The starting design was a 64-residue minibinder of three helices, set against a DNA-binding response regulator from Ktedonobacteria. Its structures and all binding effects described here were predicted by computation, not measured in experiments.

Target sequence: MSLKVLIAEAQEVLRIGLRSILTSDTRVSEVHDVRDERNLHLYLANNKPDLVIVNQNLLADISILQTKNFVILAVEPNITTLKAAYEYGARGYLSVNVSAELLRTLLRPSKDAFLVEPTLVPAVMEFVFDKQIPAVPNETLLTPREKEIVRLLRKGYDRSSIARQLCITETTLKTHMKNIAKKRSTALFSKT

Starting binder sequence: MEERRLRRAEEAFAFFLAAKARLKARGYSDEEAYDNADFVYLYYYHFGDDDDDDIGDEYRRALQ

Predicted starting complex, target first:
């Protein structure tokens, strides 16, 4: 096994530590590092590393890694950035204080695993299990204004009456209804 | 005006039935299927005839 790893980290001490851990593993044939986002872009334009390990603070926009096999390291891990990393196809979201053992786990082929910083697992589990799927899941995505519009429609008010009650135009009401329809129609049209 | 409104209501109800049947076929409960189909009725009845209604066009394509 002959893995090429790219480290993107501005702080020298972290770069040295990461390199030391990775070069000690026999699965790794090459380790390269870059210190800023410009050189990250240049390296990725000319090379195909098997894994990119990148400090969150180095990136202005995580989406530049969207097609790569990458892991985000965070100085202060948080749920918002974890979600973004997952949505852009990262393999994991870990603390810069990650153990050498956990870091080496990234060197194994993994098609369906997403590695979550262990200190965040309780928060993730609370989010997943405290947000129950409602009997009508699409209604939990509706804003307070959208819920009010649906409620008035179900009471039998027409377009002009609803617009007047809410102090909005009928054109604005139609925009709200299109947004509601998109949110509620996913379950209806998502399957072929 | 009255006849156009009745025609729209008939079309909206046909879409309600089709949407409810589709959702039940996909494993949704009777209550979930009804509530989503009820919204299809409300949307189409009130907005489905508008000239720039891409959502209404999607309903017509998917539920026929």
């Amino acid at each position: 096994m002959s893995l090429k790893v790219l480290i993107a980290e501005a702080q020298e001490v972290l770069r040295i530590g990461l390199r030391s851990i990775l070069t000690s593993d026999t699965r790794v044939s090459e380790v390269h590092d870059v210190r800023d986002e410009r050189n990250l872009h240049l390296y990725l334009a000319n090379n195909k590393p098997d894994l990119v390990i990148v400090n969150q603070n180095l990136l202005a926009d995580i989406s530049i890694l969207q097609t790569k096999n990458f892991v985000i390291l965070a100085v202060e891990p948080n749920i918002t950035t974890l979600k973004a990393a997952y949505e852009y196809g990262a393999r994991g979201y870990l603390s810069v204080n990650v153990s050498a053992e956990l870091l080496r786990t990234l060197l194994r082929p993994s098609k369906d695993a997403f590695l979550v910083e262990p200190t965040l697992v309780p928060a993730v589990m609370e989010f997943v299990f405290d947000k129950q799927i409602p009997a009508v899941p699409n209604e939990t995505l509706l804003t307070p204004r959208e819920k009010e519009i649906v409620r008035l429609l179900r009471k039998g008010y027409d377009r002009s009456s609803i617009a007047r009650q809410l102090c909005i135009t009928e054109t604005t009401l139609k925009t709200h209804m299109k947004n509601i329809a998109k949110k509620r129609s996913t379950a209806l049209f998502s399957k072929t | 005006m009255e006849e156009r409104r009745l025609r729209r209501a008939e079309e909206a109800f046909a879409f309600f039935l089709a949407a409810k049947a589709r959702l039940k076929a996909r494993g949704y409960s009777d209550e979930e299927a009804y509530d989503n189909a009820d919204f299809v009725y409300l949307y189409y009845y009130h907005f489905g005839d508008d000239d720039d209604d891409d959502i209404g066009d999607e309903y017509r394509r998917a539920l026929q």

The binder's second helix lay at the center of the interface. Phe39, Leu42, Tyr43 and Phe47 covered a largely nonpolar target surface that included Leu153, Met177, Ile180 and Ala181, while the first and third helices closed around target Leu188. At the rim, binder aspartates paired with target Arg154, Arg159, Lys174, Lys178 and Arg184. Each variant was made from, and compared with, the best design so far, called the template.

## Variant 1: resizing nonpolar side chains

With the replacements A19F, L23F, F39L and I55Y, the binder scored below the starting design, which remained the template. Binder Ala19 and Leu23 had rested against target Leu188, Ile55 against target Ala181 and Lys182, and Phe39 across target Met177, Ile180, Ala181 and Arg184. The variant could not be placed reliably. Three larger side chains may have crowded the interface while the smaller Leu39 underfilled it, but their effects were not separated.

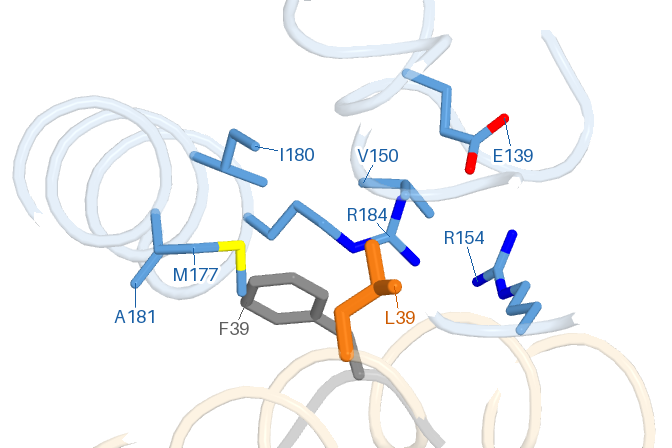
F39L near target Met177, Ile180, Ala181 and Arg184, overlaid on the earlier pose, with the old side chain gray, the new one orange and target residues blue. In every panel, a dashed line is a polar contact in that particular model; the text counts only contacts that most of the models share.

## Variant 2: positions 36 and 58

N36I and E58R together had a positive predicted effect, and both entered the template. In the second helix, Asn36 had only grazed the target, whereas Ile36 packed against target Leu188. In the third, Arg58 lay against target Phe189, which Glu58 had scarcely reached. A branched hydrocarbon suits a leucine neighbor, and arginine can lie along an aromatic ring, so either could have helped. The gain came despite a lost salt bridge between binder Asp52 and target Lys174.

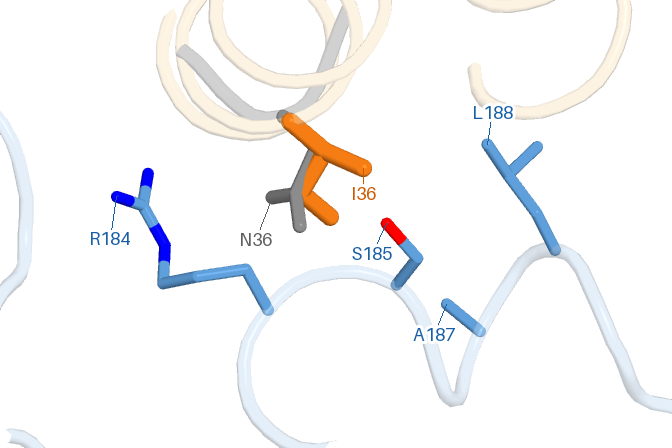
N36I beside target Arg184, Ser185, Ala187 and Leu188, with the old binder overlaid on the new pose.

## Variant 3: polar replacements in two helices

L6R, D38E, Y45R and H46Q were predicted to stabilize the complex, and all four were carried forward. The pose shifted. In the second helix, Arg45 formed a salt bridge with target Glu12, replacing the packing of Tyr45 on target Pro118 and Thr119. The longer Glu38 kept the salt bridge to target Arg154 and also packed against it. Gln46 retained the contact with target Leu153, added packing on target Asp158 and Arg159, and hydrogen-bonded to the backbone of the latter. Arg6, in the first helix, made no lasting contact. The second-helix changes offered plausible explanations, though none was tested alone.

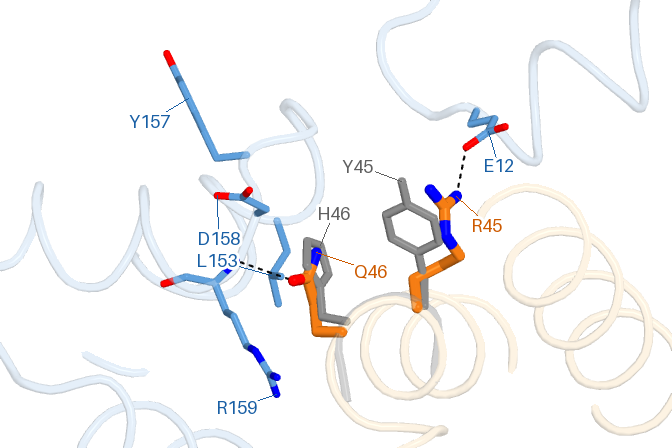
H46Q and Y45R with target Glu12, Leu153, Tyr157, Asp158 and Arg159, the old binder overlaid on the new pose.

## Variant 4: exchanging acids for hydrocarbons

The model judged a variant with E31L and D53V far less likely to bind, and it was set aside. Glu31, early in the second helix, had hydrogen-bonded to target Thr119, although it also lay near the like-charged target Glu117. Asp53, in a loop, had touched target Lys174. No dependable pose remained. Nonpolar side chains may have suited these polar surroundings poorly, or valine may have disturbed the loop.

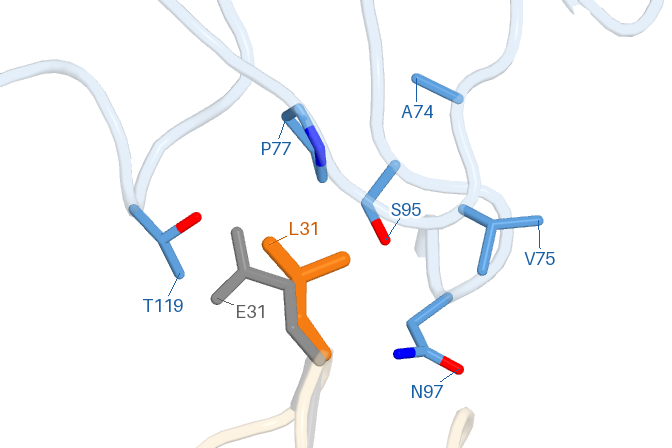
E31L near target Val75, Asn97 and Thr119, overlaid on the earlier pose.

## Variant 5: a hydroxyl at position 47

F47Y alone scored above the template and was adopted. Tyr47, at the end of the second helix, packed against target Arg159, Lys174 and Met177, just as Phe47 had. A hydroxyl may suit a ring lying between charged side chains, but no new hydrogen bond appeared, and the local contacts did not explain the gain. Elsewhere, binder Glu31 no longer sat close to target Glu117.

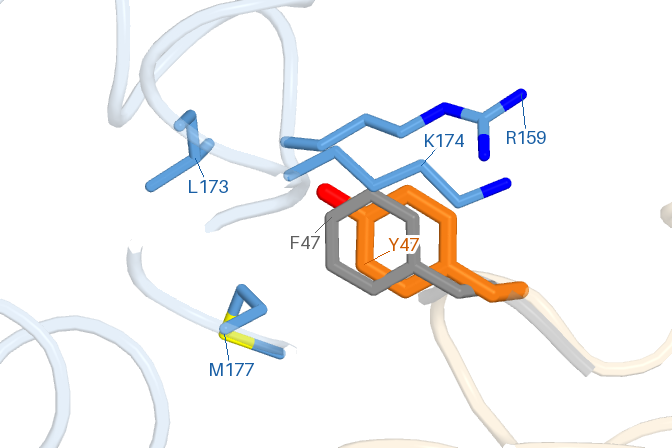
F47Y among target Arg159, Leu173, Lys174 and Met177, with the old binder overlaid on the new pose.

## Variant 6: shorter side chains at 26 and 38

The predicted effect of R26Q with E38D was strongly negative, so the template stood. Arg26, in the first helix, had hydrogen-bonded to the backbone of target Ala187 and Ser190, and Glu38 had paired with target Arg154. The variant had no trustworthy pose. Glutamine lacks arginine's reach and charge, which may have mattered. Asp38 had reached target Arg154 in the starting design, so it was not inherently unable to make that pair.

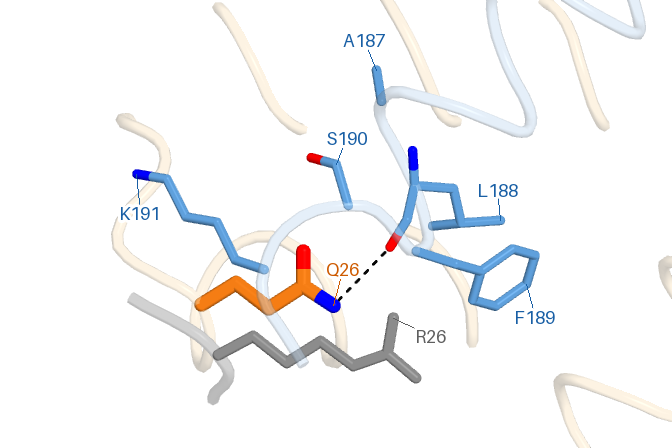
R26Q near target Ala187, Leu188, Ser190 and Lys191.

## Variant 7: three rings and a carboxylate

F13K, F16K, E38L and Y47M were predicted to destabilize the complex severely and were not kept. The model found no convincing placement. Leu38 could not form a salt bridge with target Arg154, and Met47 offered no flat ring to target Arg159, Lys174 and Met177. Phe13 and Phe16 had no persistent target contacts in this template, though lysines there might have disturbed the binder's own packing.

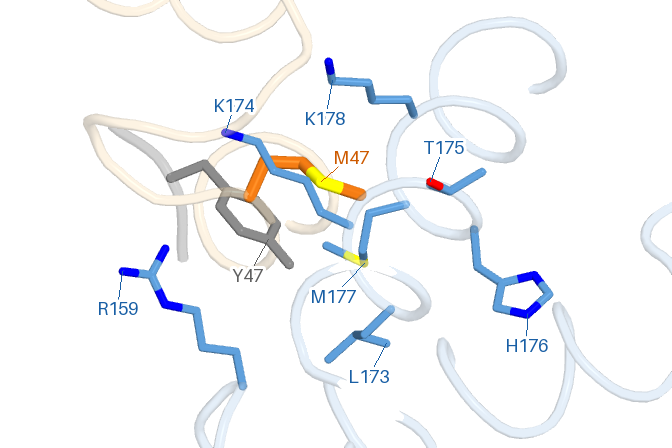
Y47M near target Arg159, Lys174 and Met177, overlaid on the earlier pose.

## Variant 8: changes in charged side chains

A variant carrying Y34D, Q46R, D50E and A62D scored far below the template and was dropped. Binder Gln46 had hydrogen-bonded to the backbone of target Tyr157 and Arg159, and the loop residue Asp50 had bridged target Arg159 and Lys174. Tyr34 and Ala62 had made only glancing contacts. With no reliable pose, the cause stayed uncertain, but Arg46 would have brought a positive charge close to target Arg159.

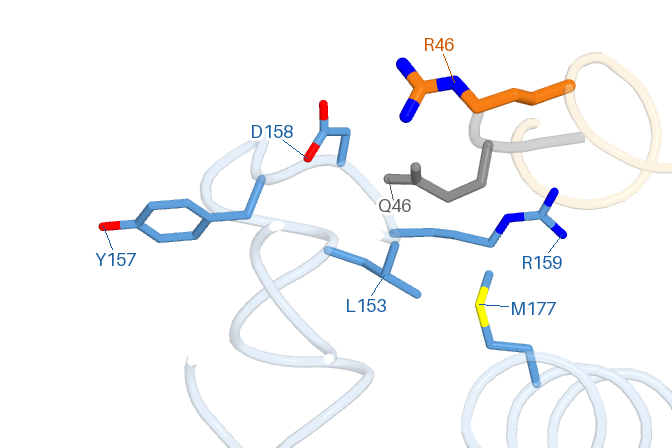
Q46R near target Leu153, Tyr157, Asp158 and Arg159.

## Variant 9: positions 20 and 47

K20Y and Y47R made binding much less likely, by the model, and neither was retained. Binder Lys20 had no stable target partner in this template. Arg47, however, replaced a ring lying against target Arg159 and Lys174, where another positive charge could be repelled. This remained an inference, since the variant could not be positioned with confidence.

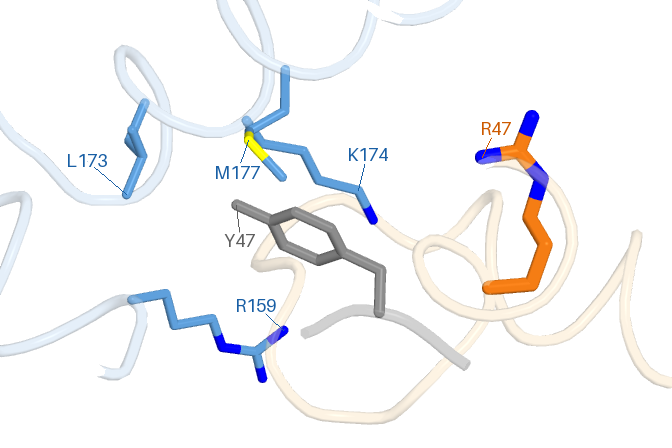
Y47R near target Arg159, Leu173, Lys174 and Met177, overlaid on the earlier pose.

## Variant 10: positions 22 and 31

For R22K with E31A the predicted effect was positive, and this variant became the template. Neither arginine nor lysine at binder position 22 held a lasting contact. Glu31 had only brushed target Pro134 and Val136, and Ala31 had no steady partner. These contacts did not account for the improvement, although they showed that an acid at position 31 was dispensable.

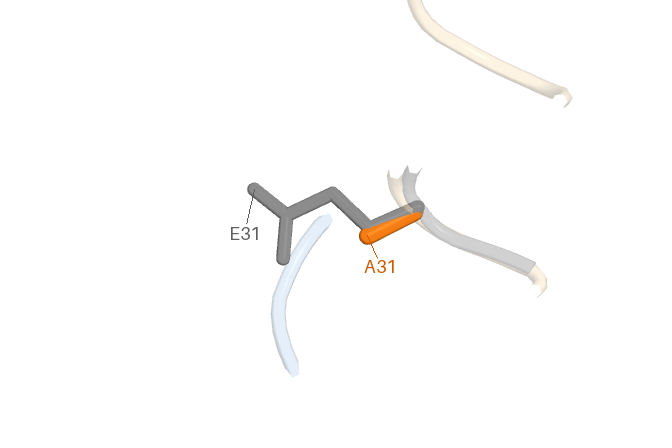
E31A, with the old binder overlaid on the new pose and no target residue close enough to be drawn.

## Variant 11: replacements across all three helices

F13Y, V40A, I55K and R58M scored far below the new template and were discarded. In that template, binder Phe13 packed on target Val13 and Gly17, a contact Tyr13 did not maintain. Lys55 still touched target Ala181 but lost the packing of Ile55 on target Lys178, possibly through charge repulsion. Met58 kept target Phe189 and added Ser185, while position 40 stayed marginal. Binder Lys20 and Tyr41 also lost hydrogen bonds to target Asn97 and Glu12, suggesting a broader loosening.

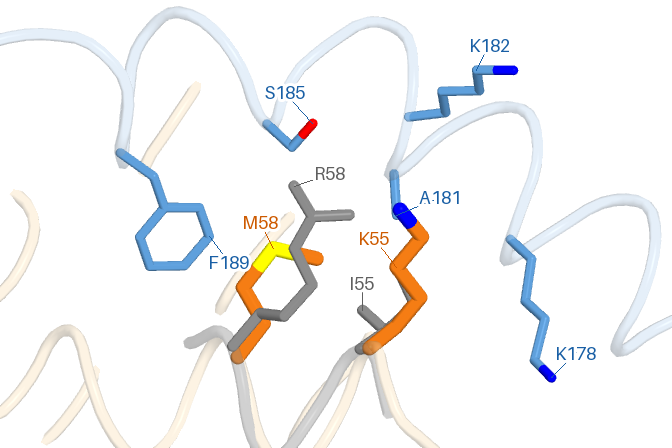
I55K and R58M with target Lys178, Ala181, Ser185 and Phe189.

## Variant 12: position 20 on its own

By the model, K20Y alone left the binder less likely to bind, and Lys20 was retained. The lysine had hydrogen-bonded to target Asn97, whereas Tyr20 packed on target Phe129 in a shifted pose. Binder Phe13 and Phe16 left target Val13 for target Val121 and Met125, respectively. The new aromatic contact apparently did not repay the loss of the earlier arrangement.

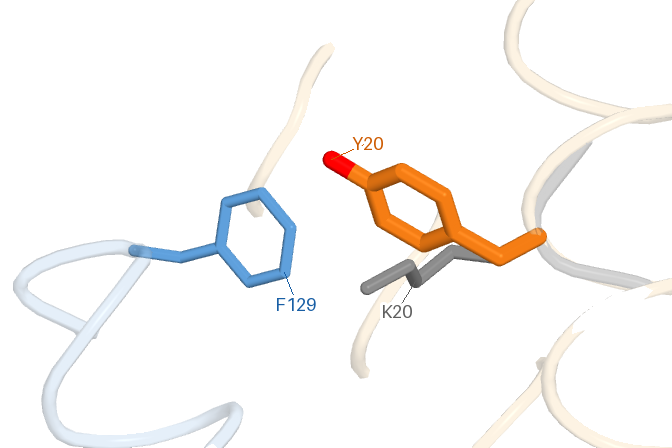
K20Y with target Phe129, the old binder overlaid on the new pose.

## Variant 13: positions 34, 38, 47 and 55

Y34Q, E38H, Y47F and I55E had a large negative predicted effect, leaving the template unchanged. Binder Tyr34 had by now come to pack on target Leu14, Val75 and Val96 and to hydrogen-bond with target Gln11. The replacements removed that ring, the acid facing target Arg154 and the hydrocarbon against target Ala181, and also reversed the favorable F47Y change. No credible pose emerged, and any of these losses could have contributed.

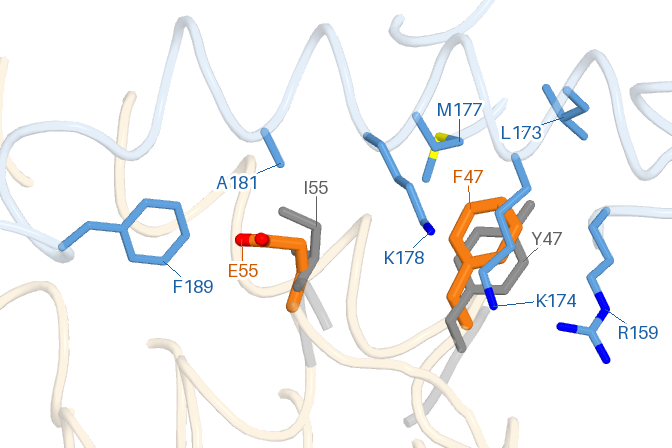
Y47F and I55E near target Arg159, Lys174, Met177, Lys178 and Ala181, overlaid on the earlier pose.

## Variant 14: two sites on the second helix

D35N with Y41W was predicted to destabilize the complex greatly and was not adopted. Neutral Asn35 gave up the salt bridge to target Arg184 and instead hydrogen-bonded to target Glu76 and Arg154. Tyr41 had packed on target Glu12 and Val13 and hydrogen-bonded to the former, but the bulkier Trp41 only skimmed them. The salt bridge between binder Arg45 and target Glu12 also vanished. Two charge pairs had thus been lost, a likely part of the cost.

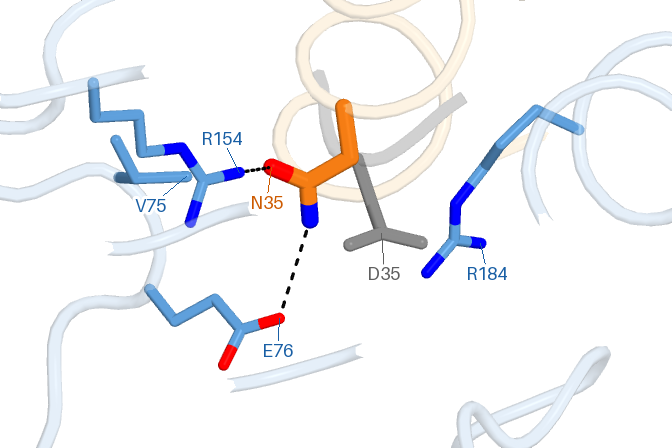
D35N with target Val75, Glu76, Arg154 and Arg184.

## Variant 15: positions 11 and 30

With E11L and D30E, the binder scored below the template, and neither was kept. Binder position 11 had no steady target contact in either form. Glu30 escaped the proximity of Asp30 to target Glu117, and binder Glu38 gained a salt bridge with target Arg184. However, binder Phe13 and Phe16 lost their packing on target Val13, which may have outweighed those gains.

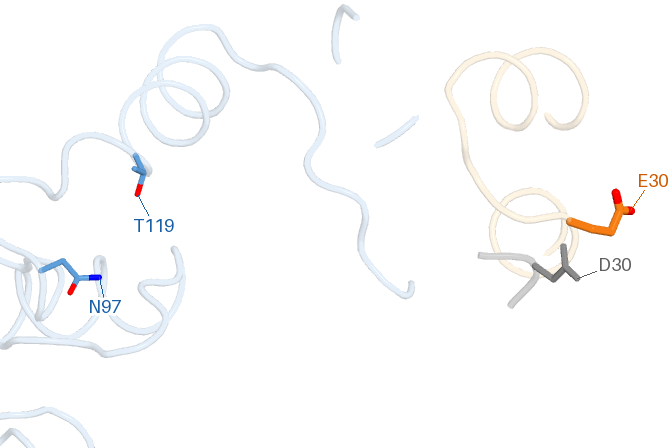
D30E near target Asn97 and Thr119.

## The resulting design

Variant 10 was the best overall. It combined L6R, R22K, E31A, N36I, D38E, Y45R, H46Q, F47Y and E58R, scored far above the starting design, and had a confidently predicted interface.

Final binder sequence: MEERRRRRAEEAFAFFLAAKAKLKARGYSDAEAYDIAEFVYLYYRQYGDDDDDDIGDRYRRALQ

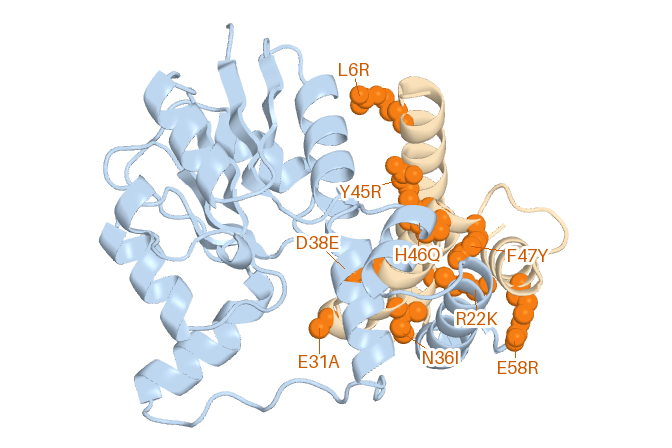
The final complex, with the target pale blue, the binder pale orange and side chains that differ from the start shown as orange spheres.

The predictions favored a nonpolar center, with binder Phe39, Leu42 and Tyr43 over the surface around target Leu153 and Met177, Ile55 on target Ala181, and Ala19, Leu23 and Ile36 around target Leu188. Binder Arg58 and Tyr59 covered target Phe189. At position 47, tyrosine was preferred to phenylalanine in a direct comparison. A second patch used binder Phe13, Phe16 and Tyr41 on target Val13, with Tyr34 on target Leu14, Val75 and Val96.

At the rim, the favored design matched charges: acids at binder positions 35, 38, 50 and 54 faced target arginines and lysines, and Arg45 faced target Glu12. Binder Arg26 and Gln46 bonded to the target backbone, and Lys20 to target Asn97.

The predictions disfavored tyrosine at position 20. Less directly, since these changes came in groups, they argued against removing the acids at 35 and 38, placing positive charge at 46, 47 or 55, and adding bulk at 19, 23 or 41.